Researcher: An arginine on a helix of the target meets acidic, basic and oily antibody side chains all at once. The target is a copper-translocating P-type ATPase from Spongiibacteraceae, possibly just one domain, and the binder is an antibody Fv.

Target sequence: MSASKRNTPSSVHNKTTLQLTILGMNCGACVGRITRALNELDGIDGVEINLAAKTADIIVNDADIDSDTIIAAIAEAGYQASPIALANHE

Starting Fv: VH: QVQLQQWGAGLLKPSETLSLTCAVYGGSLDNAVWSWIRQPPGKGLEWIGEIDQYGFTKYNPSLKSRVTMSVDTSKNQFSLKVSSVTAADTAVYFCARLDVTEPALDVWGKGTTVTVSS VL: QSVLTQPPSASGTPGQRVSISCSGSSSNIGIASVWWYQQLPGTAPKLLIFRNKKRPSGVPDRFSGSKSGTSASLAISGLRSEDEADYYCAALDSSLKAVVFGTGTKVTVL

The predicted pose of the binder on its target:
């Protein structure tokens, strides 16, 4: 029987990055409204909006929130979001 | 760092329009929404609404038909109007800042007492 | 109108721990971060807790927040006489599309 133990895990676990395309996000006011709408949700640890690319990178704690809730919050703010399929990178 | 100074008429008759102004010092209107909150004597806090530097608003549904907010970027100010006031609008009115990145009402004015006579 | 319910009062002696509950619903605390405000007599509210449990600079670590389901809690450990104040929870309500405040709790230090 062998036991294998690694370094102590980081204090930040269960965090993932959700990447979205956001339609209708055409101006600086849109960035602020989306940023505020997301940062008020529980389970959101960070929001980065790229207006030129029409994308958002959202750091989430998946124990606290799912992507459907995030997409719904963006819809309530007046925009349409869809997940971006990303190649996982090791 | 950011400080809010507020003013406006403190005594109104029923059916008049309440009008308050809040000036922002030590910062700009950017990256925030600017809010009004009221507190009737001896009672809790009620959110009235908010406005951003572009003039976009959200209002408390219970007050929406009577509330208008505006922003004057050249003066670094925002304002509240509540039409058709009654005694129920008697309260201390606060302006406050909400940072969009870390949403919370983190800077508050000192309050303006508004009394609506009977 | 408030949709967040708090006990009207709570009390303790110096050094004790006092907890204040905030009961909400799936349209607010269930999906939104909770804020806590301290209001000393005759003053404007002051931000005490944001994002359920984070403290702004200058707020002592004896104030702590937590959230479970549709309820939140503020705890004051090591109670001091200067903690005697009114305390309000707050959150966004997605149904009302408005910020909602709790009913408020008066903390008394005996």
């Amino acid at each position: 029987m062998s036991a294998s133990k690694r370094n102590t895990p980081s204090s930040v676990h269960n965090k993932t990055t959700l990447q979205l395309t956001i339609l209708g996000m055409n101006c600086g006011a849109c960035v602020g409204r989306i940023t505020r709408a997301l940062n008020e949700l529980d389970g959101i640890d960070g929001v980065e909006i790229n207006l030129a690319a029409k994308t958002a990178d959202i750091i989430v704690n998946d124990a606290d929130i799912d992507s459907d809730t995030i997409i719904a919050a963006i819809a309530e703010a007046g925009y349409q979001a869809s997940p971006i399929a990303l190649a996982n990178h090791e | 760092q950011v400080q809010l100074q507020q003013w406006g008429a403190g005594l109104l008759k029923p059916s008049e329009t309440l009008s308050l102004t809040c000036a922002v010092y030590g910062g700009s209107l950017d990256n925030a929404v600017w809010s009004w909150i009221r507190q009737p004597p001896g009672k809790g806090l009620e959110w009235i609404g908010e406005i951003d530097q572009y003039g976009f608003t959200k209002y408390n549904p219970s007050l929406k038909s009577r509330v208008t907010m505006s922003v004057d970027t050249s003066k670094n100010q925002f304002s509240l109007k509540v039409s058709s006031v009654t005694a129920a609008d008697t309260a201390v009115y606060f302006c406050a800042r909400l940072d969009v990145t870390e949403p919370a009402l983190d800077v508050w004015g000192k309050g303006t007492t508004v009394t609506v006579s009977s | 109108q408030s949709v967040l319910t708090q006990p009207p009062s709570a009390s303790g002696t110096p050094g004790q721990r006092v907890s204040i509950s905030c009961s909400g619903s799936s349209s607010n605390i269930g999906i939104a971060s909770v804020w806590w405000y301290q209001q000393l007599p005759g003053t404007a509210p002051k931000l005490l807790i944001f994002r359920n449990k984070k403290r702004p600079s200058g707020v002592p670590d004896r104030f702590s927040g937590s959230k479970s389901g549709t309820s939140a809690s503020l705890a004051i450990s090591g109670l001091r006489s200067e903690d005697e104040a009114d305390y309000y929870c707050a959150a966004l309500d997605s149904s009302l599309k408005a910020v909602v405040f709790g009913t408020g709790t008066k903390v008394t230090v005996l």

Modeller: That is target Arg36. Numbering runs sequentially along each chain, not by an antibody scheme. All structures and binding effects here come from computation rather than measurement.

Researcher: Is heavy-chain Val100Ala predicted to bind more strongly than the start, or more weakly?

Modeller: More weakly. In CDR-H3, valine rests against target Arg36 while its backbone hydrogen-bonds to target Asn39. The alanine candidate cannot be placed reliably, so lost packing is only a possible cause. Valine stays.

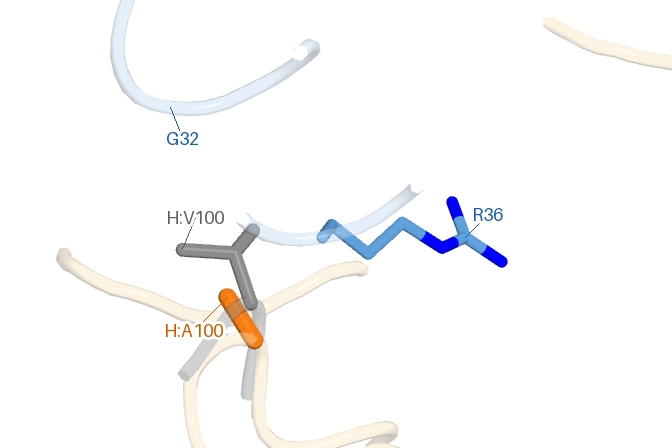
Heavy-chain Val100Ala near target Gly32 and Arg36, with the old side chain gray, the new orange and target residues blue. Throughout, dashed lines are the polar contacts of just the one model drawn; the description keeps to bonds found in a majority of the models.

Researcher: Which way, if any, would light-chain Leu92Arg move predicted binding?

Modeller: Upward, making this the current lead. The CDR-L3 leucine touches target Glu40; arginine does too and adds a salt bridge, which apparently outweighs sitting near positively charged target Arg36. Elsewhere, heavy-chain Asp52 gains a salt bridge to target Arg33.

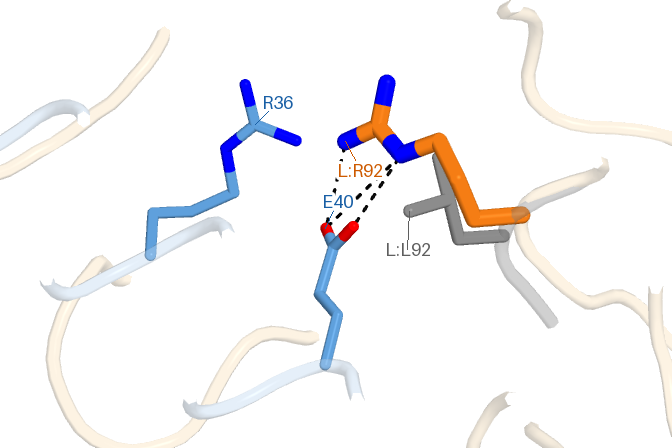
Light-chain Leu92Arg with target Arg36 and Glu40.

Researcher: With heavy-chain Phe56Asp and light-chain Ile31Thr, is the modelled complex more or less stable?

Modeller: Less stable, so neither is kept. In CDR-H2, aspartate trades ring contact with target Arg33 for a salt bridge, while heavy-chain Asp52 loses its own. In CDR-L1, threonine loses isoleucine's backbone hydrogen bond to target Asp42. Either swap could be responsible.

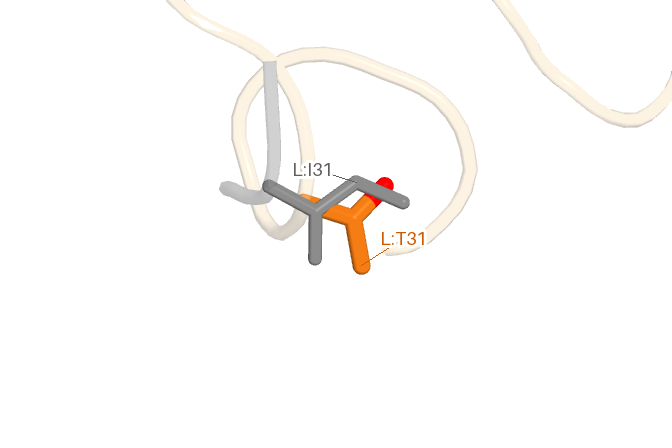
Light-chain Ile31Thr, with no target residue near enough to draw.

Researcher: Should we expect a stronger or weaker binder from heavy-chain Pro103Gly?

Modeller: A far weaker one is predicted. This CDR-H3 proline lies against target Arg36, Asn39 and Glu40, whereas glycine holds no lasting contact. Removing the ring probably costs both packing and loop rigidity.

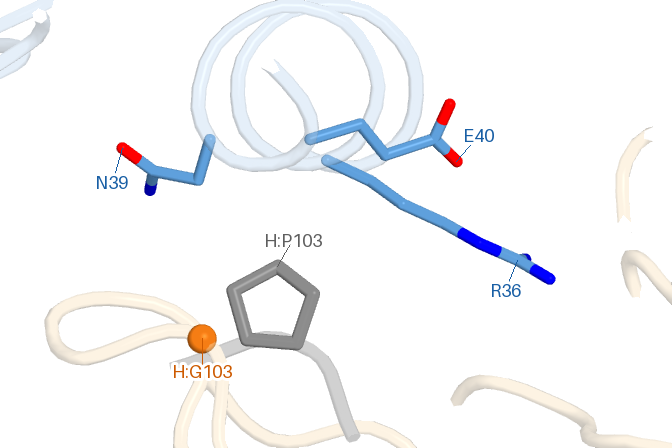
Heavy-chain Pro103Gly with target Arg36, Asn39 and Glu40.

Researcher: Where does light-chain Ser33Asn take computed binding?

Modeller: Sharply upward, and it becomes the current lead. Asparagine keeps serine's backbone hydrogen bond from CDR-L1 to target Glu40, nestles against that residue, and adds hydrogen bonds to the backbone of target Asn39 and Leu41. Its amide seems to reach groups exposed where the helix ends.

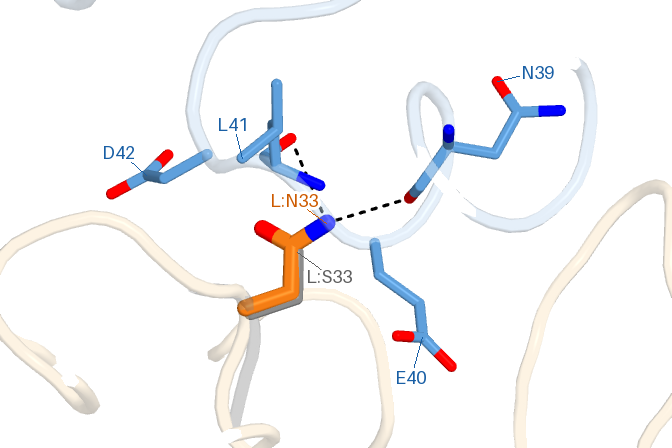
Light-chain Ser33Asn with target Asn39 through Asp42.

Researcher: Would heavy-chain Pro103Thr plus light-chain Arg92Trp make the complex more or less stable?

Modeller: Less stable, by prediction, so both are dropped. Threonine loses proline's contact with target Arg36, and tryptophan touches target Glu40 without arginine's salt bridge. This candidate cannot separate their effects.

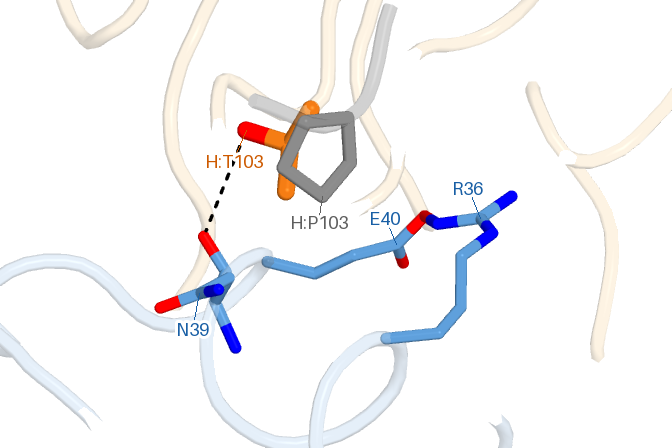
Heavy-chain Pro103Thr with target Arg36, Asn39 and Glu40.

Researcher: Is the light-chain Ile31Phe candidate stronger or weaker than the current lead?

Modeller: Weaker, as modelled. The backbone bond to target Asp42 survives and the ring reaches target Leu41, but heavy-chain Val100 loses target Gly32 and Thr35, and light-chain Trp35 loses target Glu40. The added bulk may shift the fit.

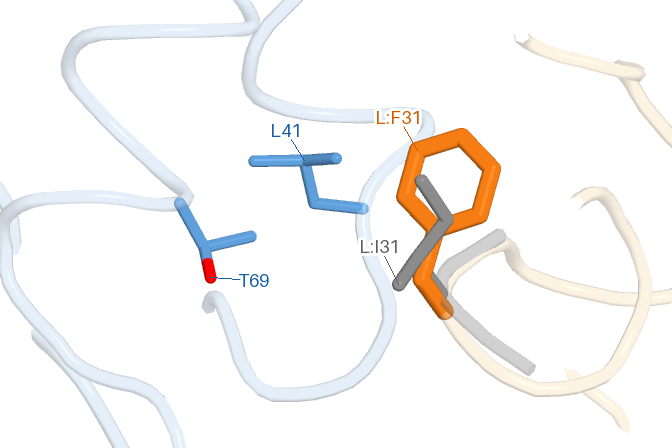
Light-chain Ile31Phe with target Leu41 and Thr69.

Researcher: In what direction would heavy-chain Phe56Asp with light-chain Asn33Arg move predicted binding?

Modeller: Downward. Aspartate adds a salt bridge to target Arg33. Arginine retains asparagine's contacts and also bonds to the backbone of target Ile44, but light-chain Arg51 loses its bond there. The arginines may compete, though neither swap is isolated, and neither is kept.

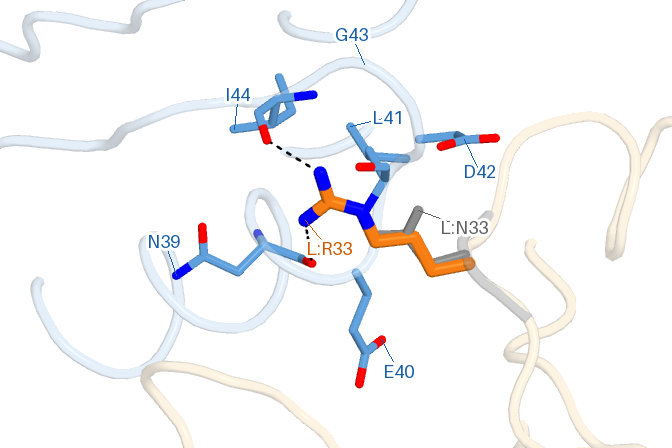
Light-chain Asn33Arg with target Asn39 through Ile44.

Researcher: If heavy-chain Thr101Ser goes in, is the modelled complex more or less stable?

Modeller: About equally stable, and threonine stays. Both residues hydrogen-bond to target Asn39 through the CDR-H3 backbone, so threonine's methyl group appears dispensable.

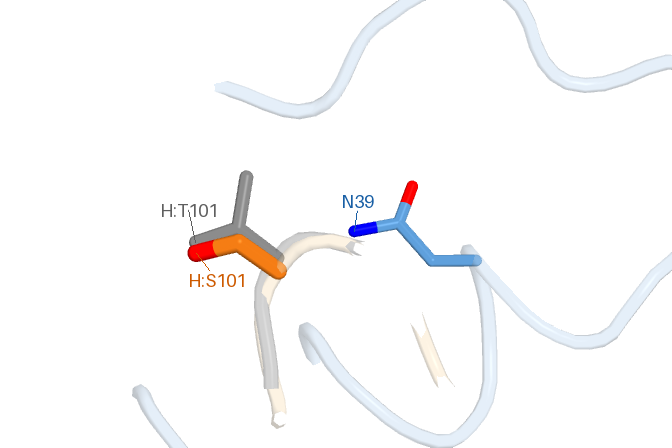
Heavy-chain Thr101Ser with target Asn39.

Researcher: Do heavy-chain Phe56Tyr and light-chain Ser94Gly give a stronger or weaker binder?

Modeller: A weaker one, in the prediction. Tyrosine leans on target Arg33 as phenylalanine does, and glycine gives up only serine's glancing contact with target Glu76. The contacts don't explain the decline. The current lead stands.

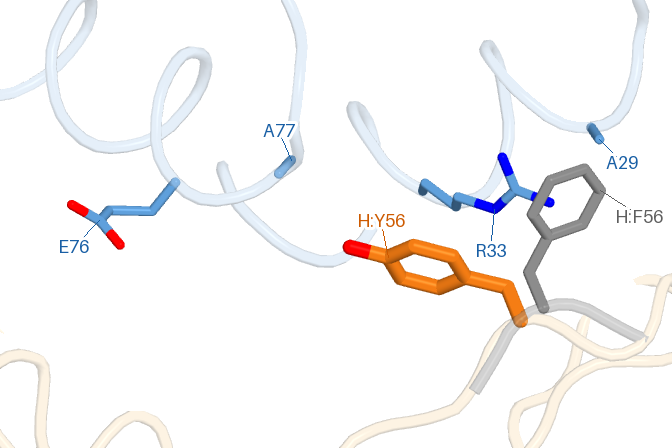
Heavy-chain Phe56Tyr with target Ala29, Arg33, Glu76 and Ala77.

Researcher: Which way does computed binding go with heavy-chain Val33Phe and light-chain Ala32His?

Modeller: Upward, and both enter the current lead. In CDR-H1, valine has no persistent contact, whereas phenylalanine meets target Arg33 and Arg36; aromatic rings suit arginine's flat charged group. In CDR-L1, histidine settles against target Glu40, which alanine only grazes. Light-chain Ser94 also gains a hydrogen bond to target Glu76. The credit belongs to the pair.

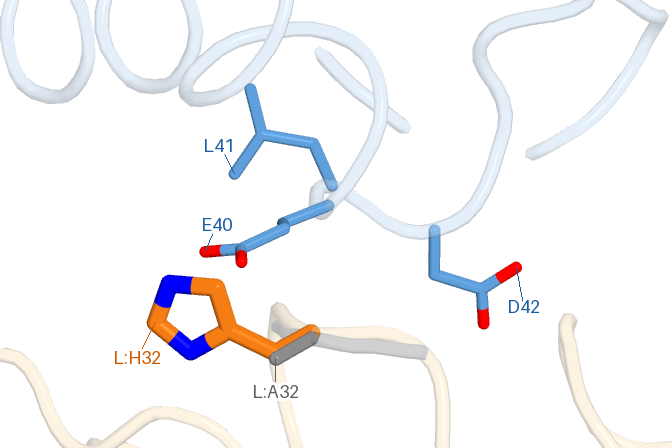
Light-chain Ala32His with target Glu40, Leu41 and Asp42.

Researcher: Would heavy-chain Leu98Tyr leave the predicted complex more or less stable?

Modeller: Less stable. Tyrosine keeps this CDR-H3 leucine's contact with target Arg36 and adds a hydrogen bond to target Glu40, but light-chain Trp35 loses touch with that glutamate. Crowding may cost more than the bond repays.

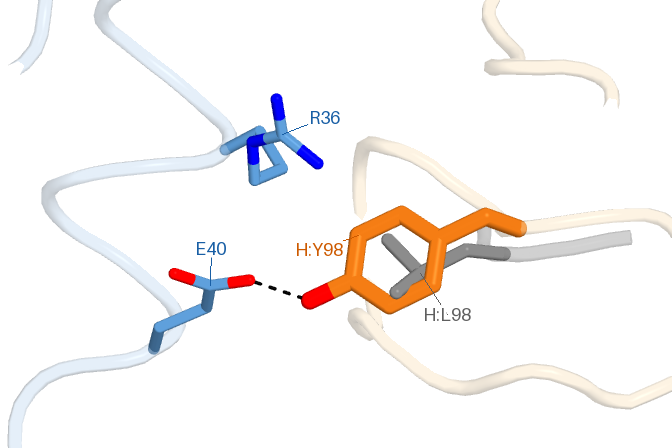
Heavy-chain Leu98Tyr with target Arg36 and Glu40.

Researcher: Which better describes heavy-chain Thr101Gln, stronger or weaker?

Modeller: Neither; predicted binding is equivalent, so threonine remains. The backbone bond to target Asn39 persists, as with serine, suggesting that the side chain matters little here.

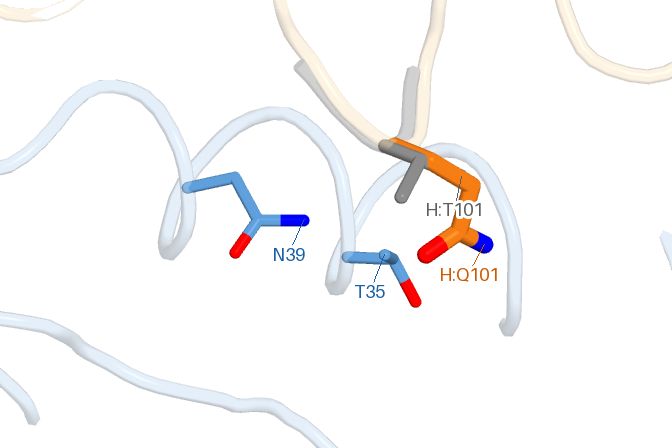
Heavy-chain Thr101Gln with target Thr35 and Asn39.

Researcher: How would heavy-chain Phe33Leu move modelled binding?

Modeller: Downward. Leucine still touches target Arg36 but no longer target Arg33, and heavy-chain Glu50 loses its salt bridge to target Arg36. New contacts elsewhere evidently don't compensate. This isolated swap suggests the ring itself contributes, so it stays.

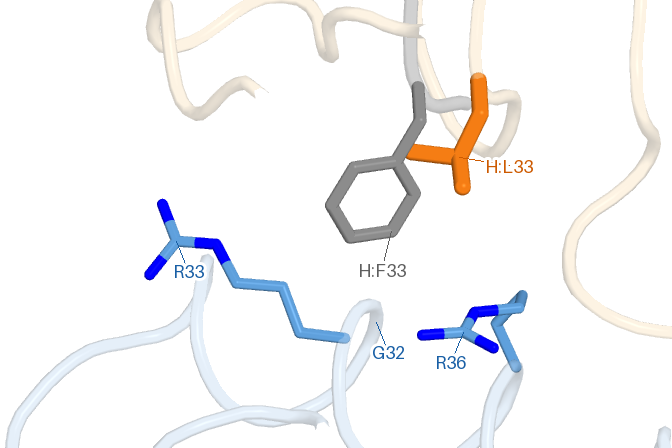
Heavy-chain Phe33Leu with target Gly32, Arg33 and Arg36.

Researcher: With heavy-chain Pro103Thr alone, is the complex more or less stable?

Modeller: Less stable, as computed. Here threonine matches proline's contacts with target Arg36, Asn39 and Glu40, and even hydrogen-bonds to that asparagine's backbone. Contacts don't account for the loss; proline's rigidity might, which also fits the glycine result.

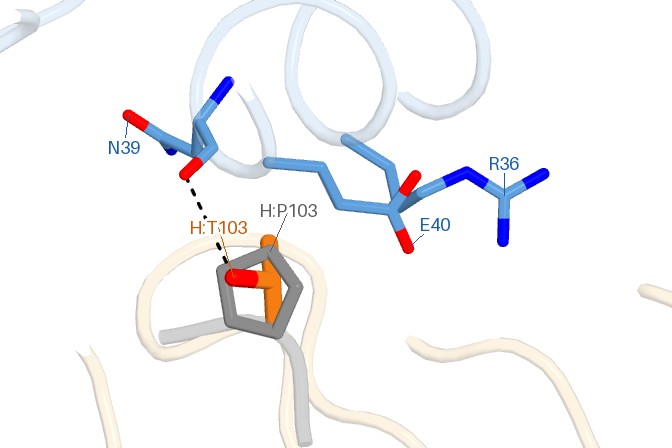
Heavy-chain Pro103Thr beside target Arg36, Asn39 and Glu40.

Researcher: Is light-chain Ser94Arg expected to bind more strongly or more weakly?

Modeller: Neither; the prediction is about level, and serine stays. In CDR-L3, arginine replaces the hydrogen bond to target Glu76 with a salt bridge, touches target Ala72 and bonds to target Thr69's backbone. Immobilizing and desolvating a long side chain may cancel those gains.

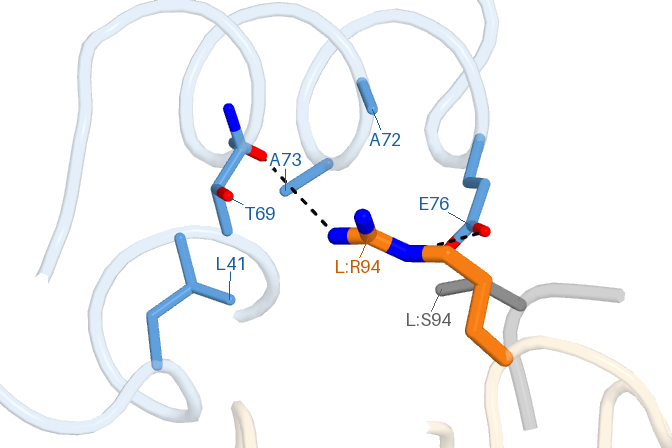
Light-chain Ser94Arg with target Thr69, Ala72 and Glu76 among its neighbours.

Researcher: Which candidate comes out best overall?

Modeller: The one carrying heavy-chain Val33Phe and light-chain Ala32His, Ser33Asn and Leu92Arg. It has a confidently modelled interface and is predicted to bind far better than the start.

Its sequence: VH: QVQLQQWGAGLLKPSETLSLTCAVYGGSLDNAFWSWIRQPPGKGLEWIGEIDQYGFTKYNPSLKSRVTMSVDTSKNQFSLKVSSVTAADTAVYFCARLDVTEPALDVWGKGTTVTVSS VL: QSVLTQPPSASGTPGQRVSISCSGSSSNIGIHNVWWYQQLPGTAPKLLIFRNKKRPSGVPDRFSGSKSGTSASLAISGLRSEDEADYYCAARDSSLKAVVFGTGTKVTVL

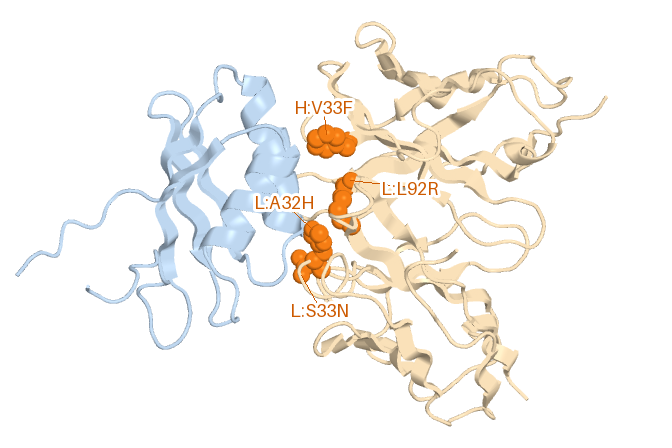
The whole final complex, target pale blue and binder pale orange, with side chains that differ from the start as orange spheres.

Researcher: So what does this target want from a binder?

Modeller: Around target Arg33 and Arg36, the predictions favor a heavy-chain surface combining aromatic Phe33, acidic Glu50 and Asp52, aliphatic Leu98 and Val100, and rigid Pro103. Heavy-chain Phe56 sits there too, though it is never swapped alone.

Along target Asn39 to Asp42, they favor an amide at light-chain 33 for the exposed backbone and a positive charge at light-chain 92 for target Glu40, alongside light-chain Ile31 and, less certainly, His32. Heavy-chain 101 tolerates serine or glutamine, and light-chain 94 tolerates arginine.

They disfavor aromatic bulk at heavy-chain 98 or light-chain 31, trimming heavy-chain Val100, and replacing heavy-chain Pro103. An extra hydrogen bond or salt bridge does not by itself ensure better predicted binding.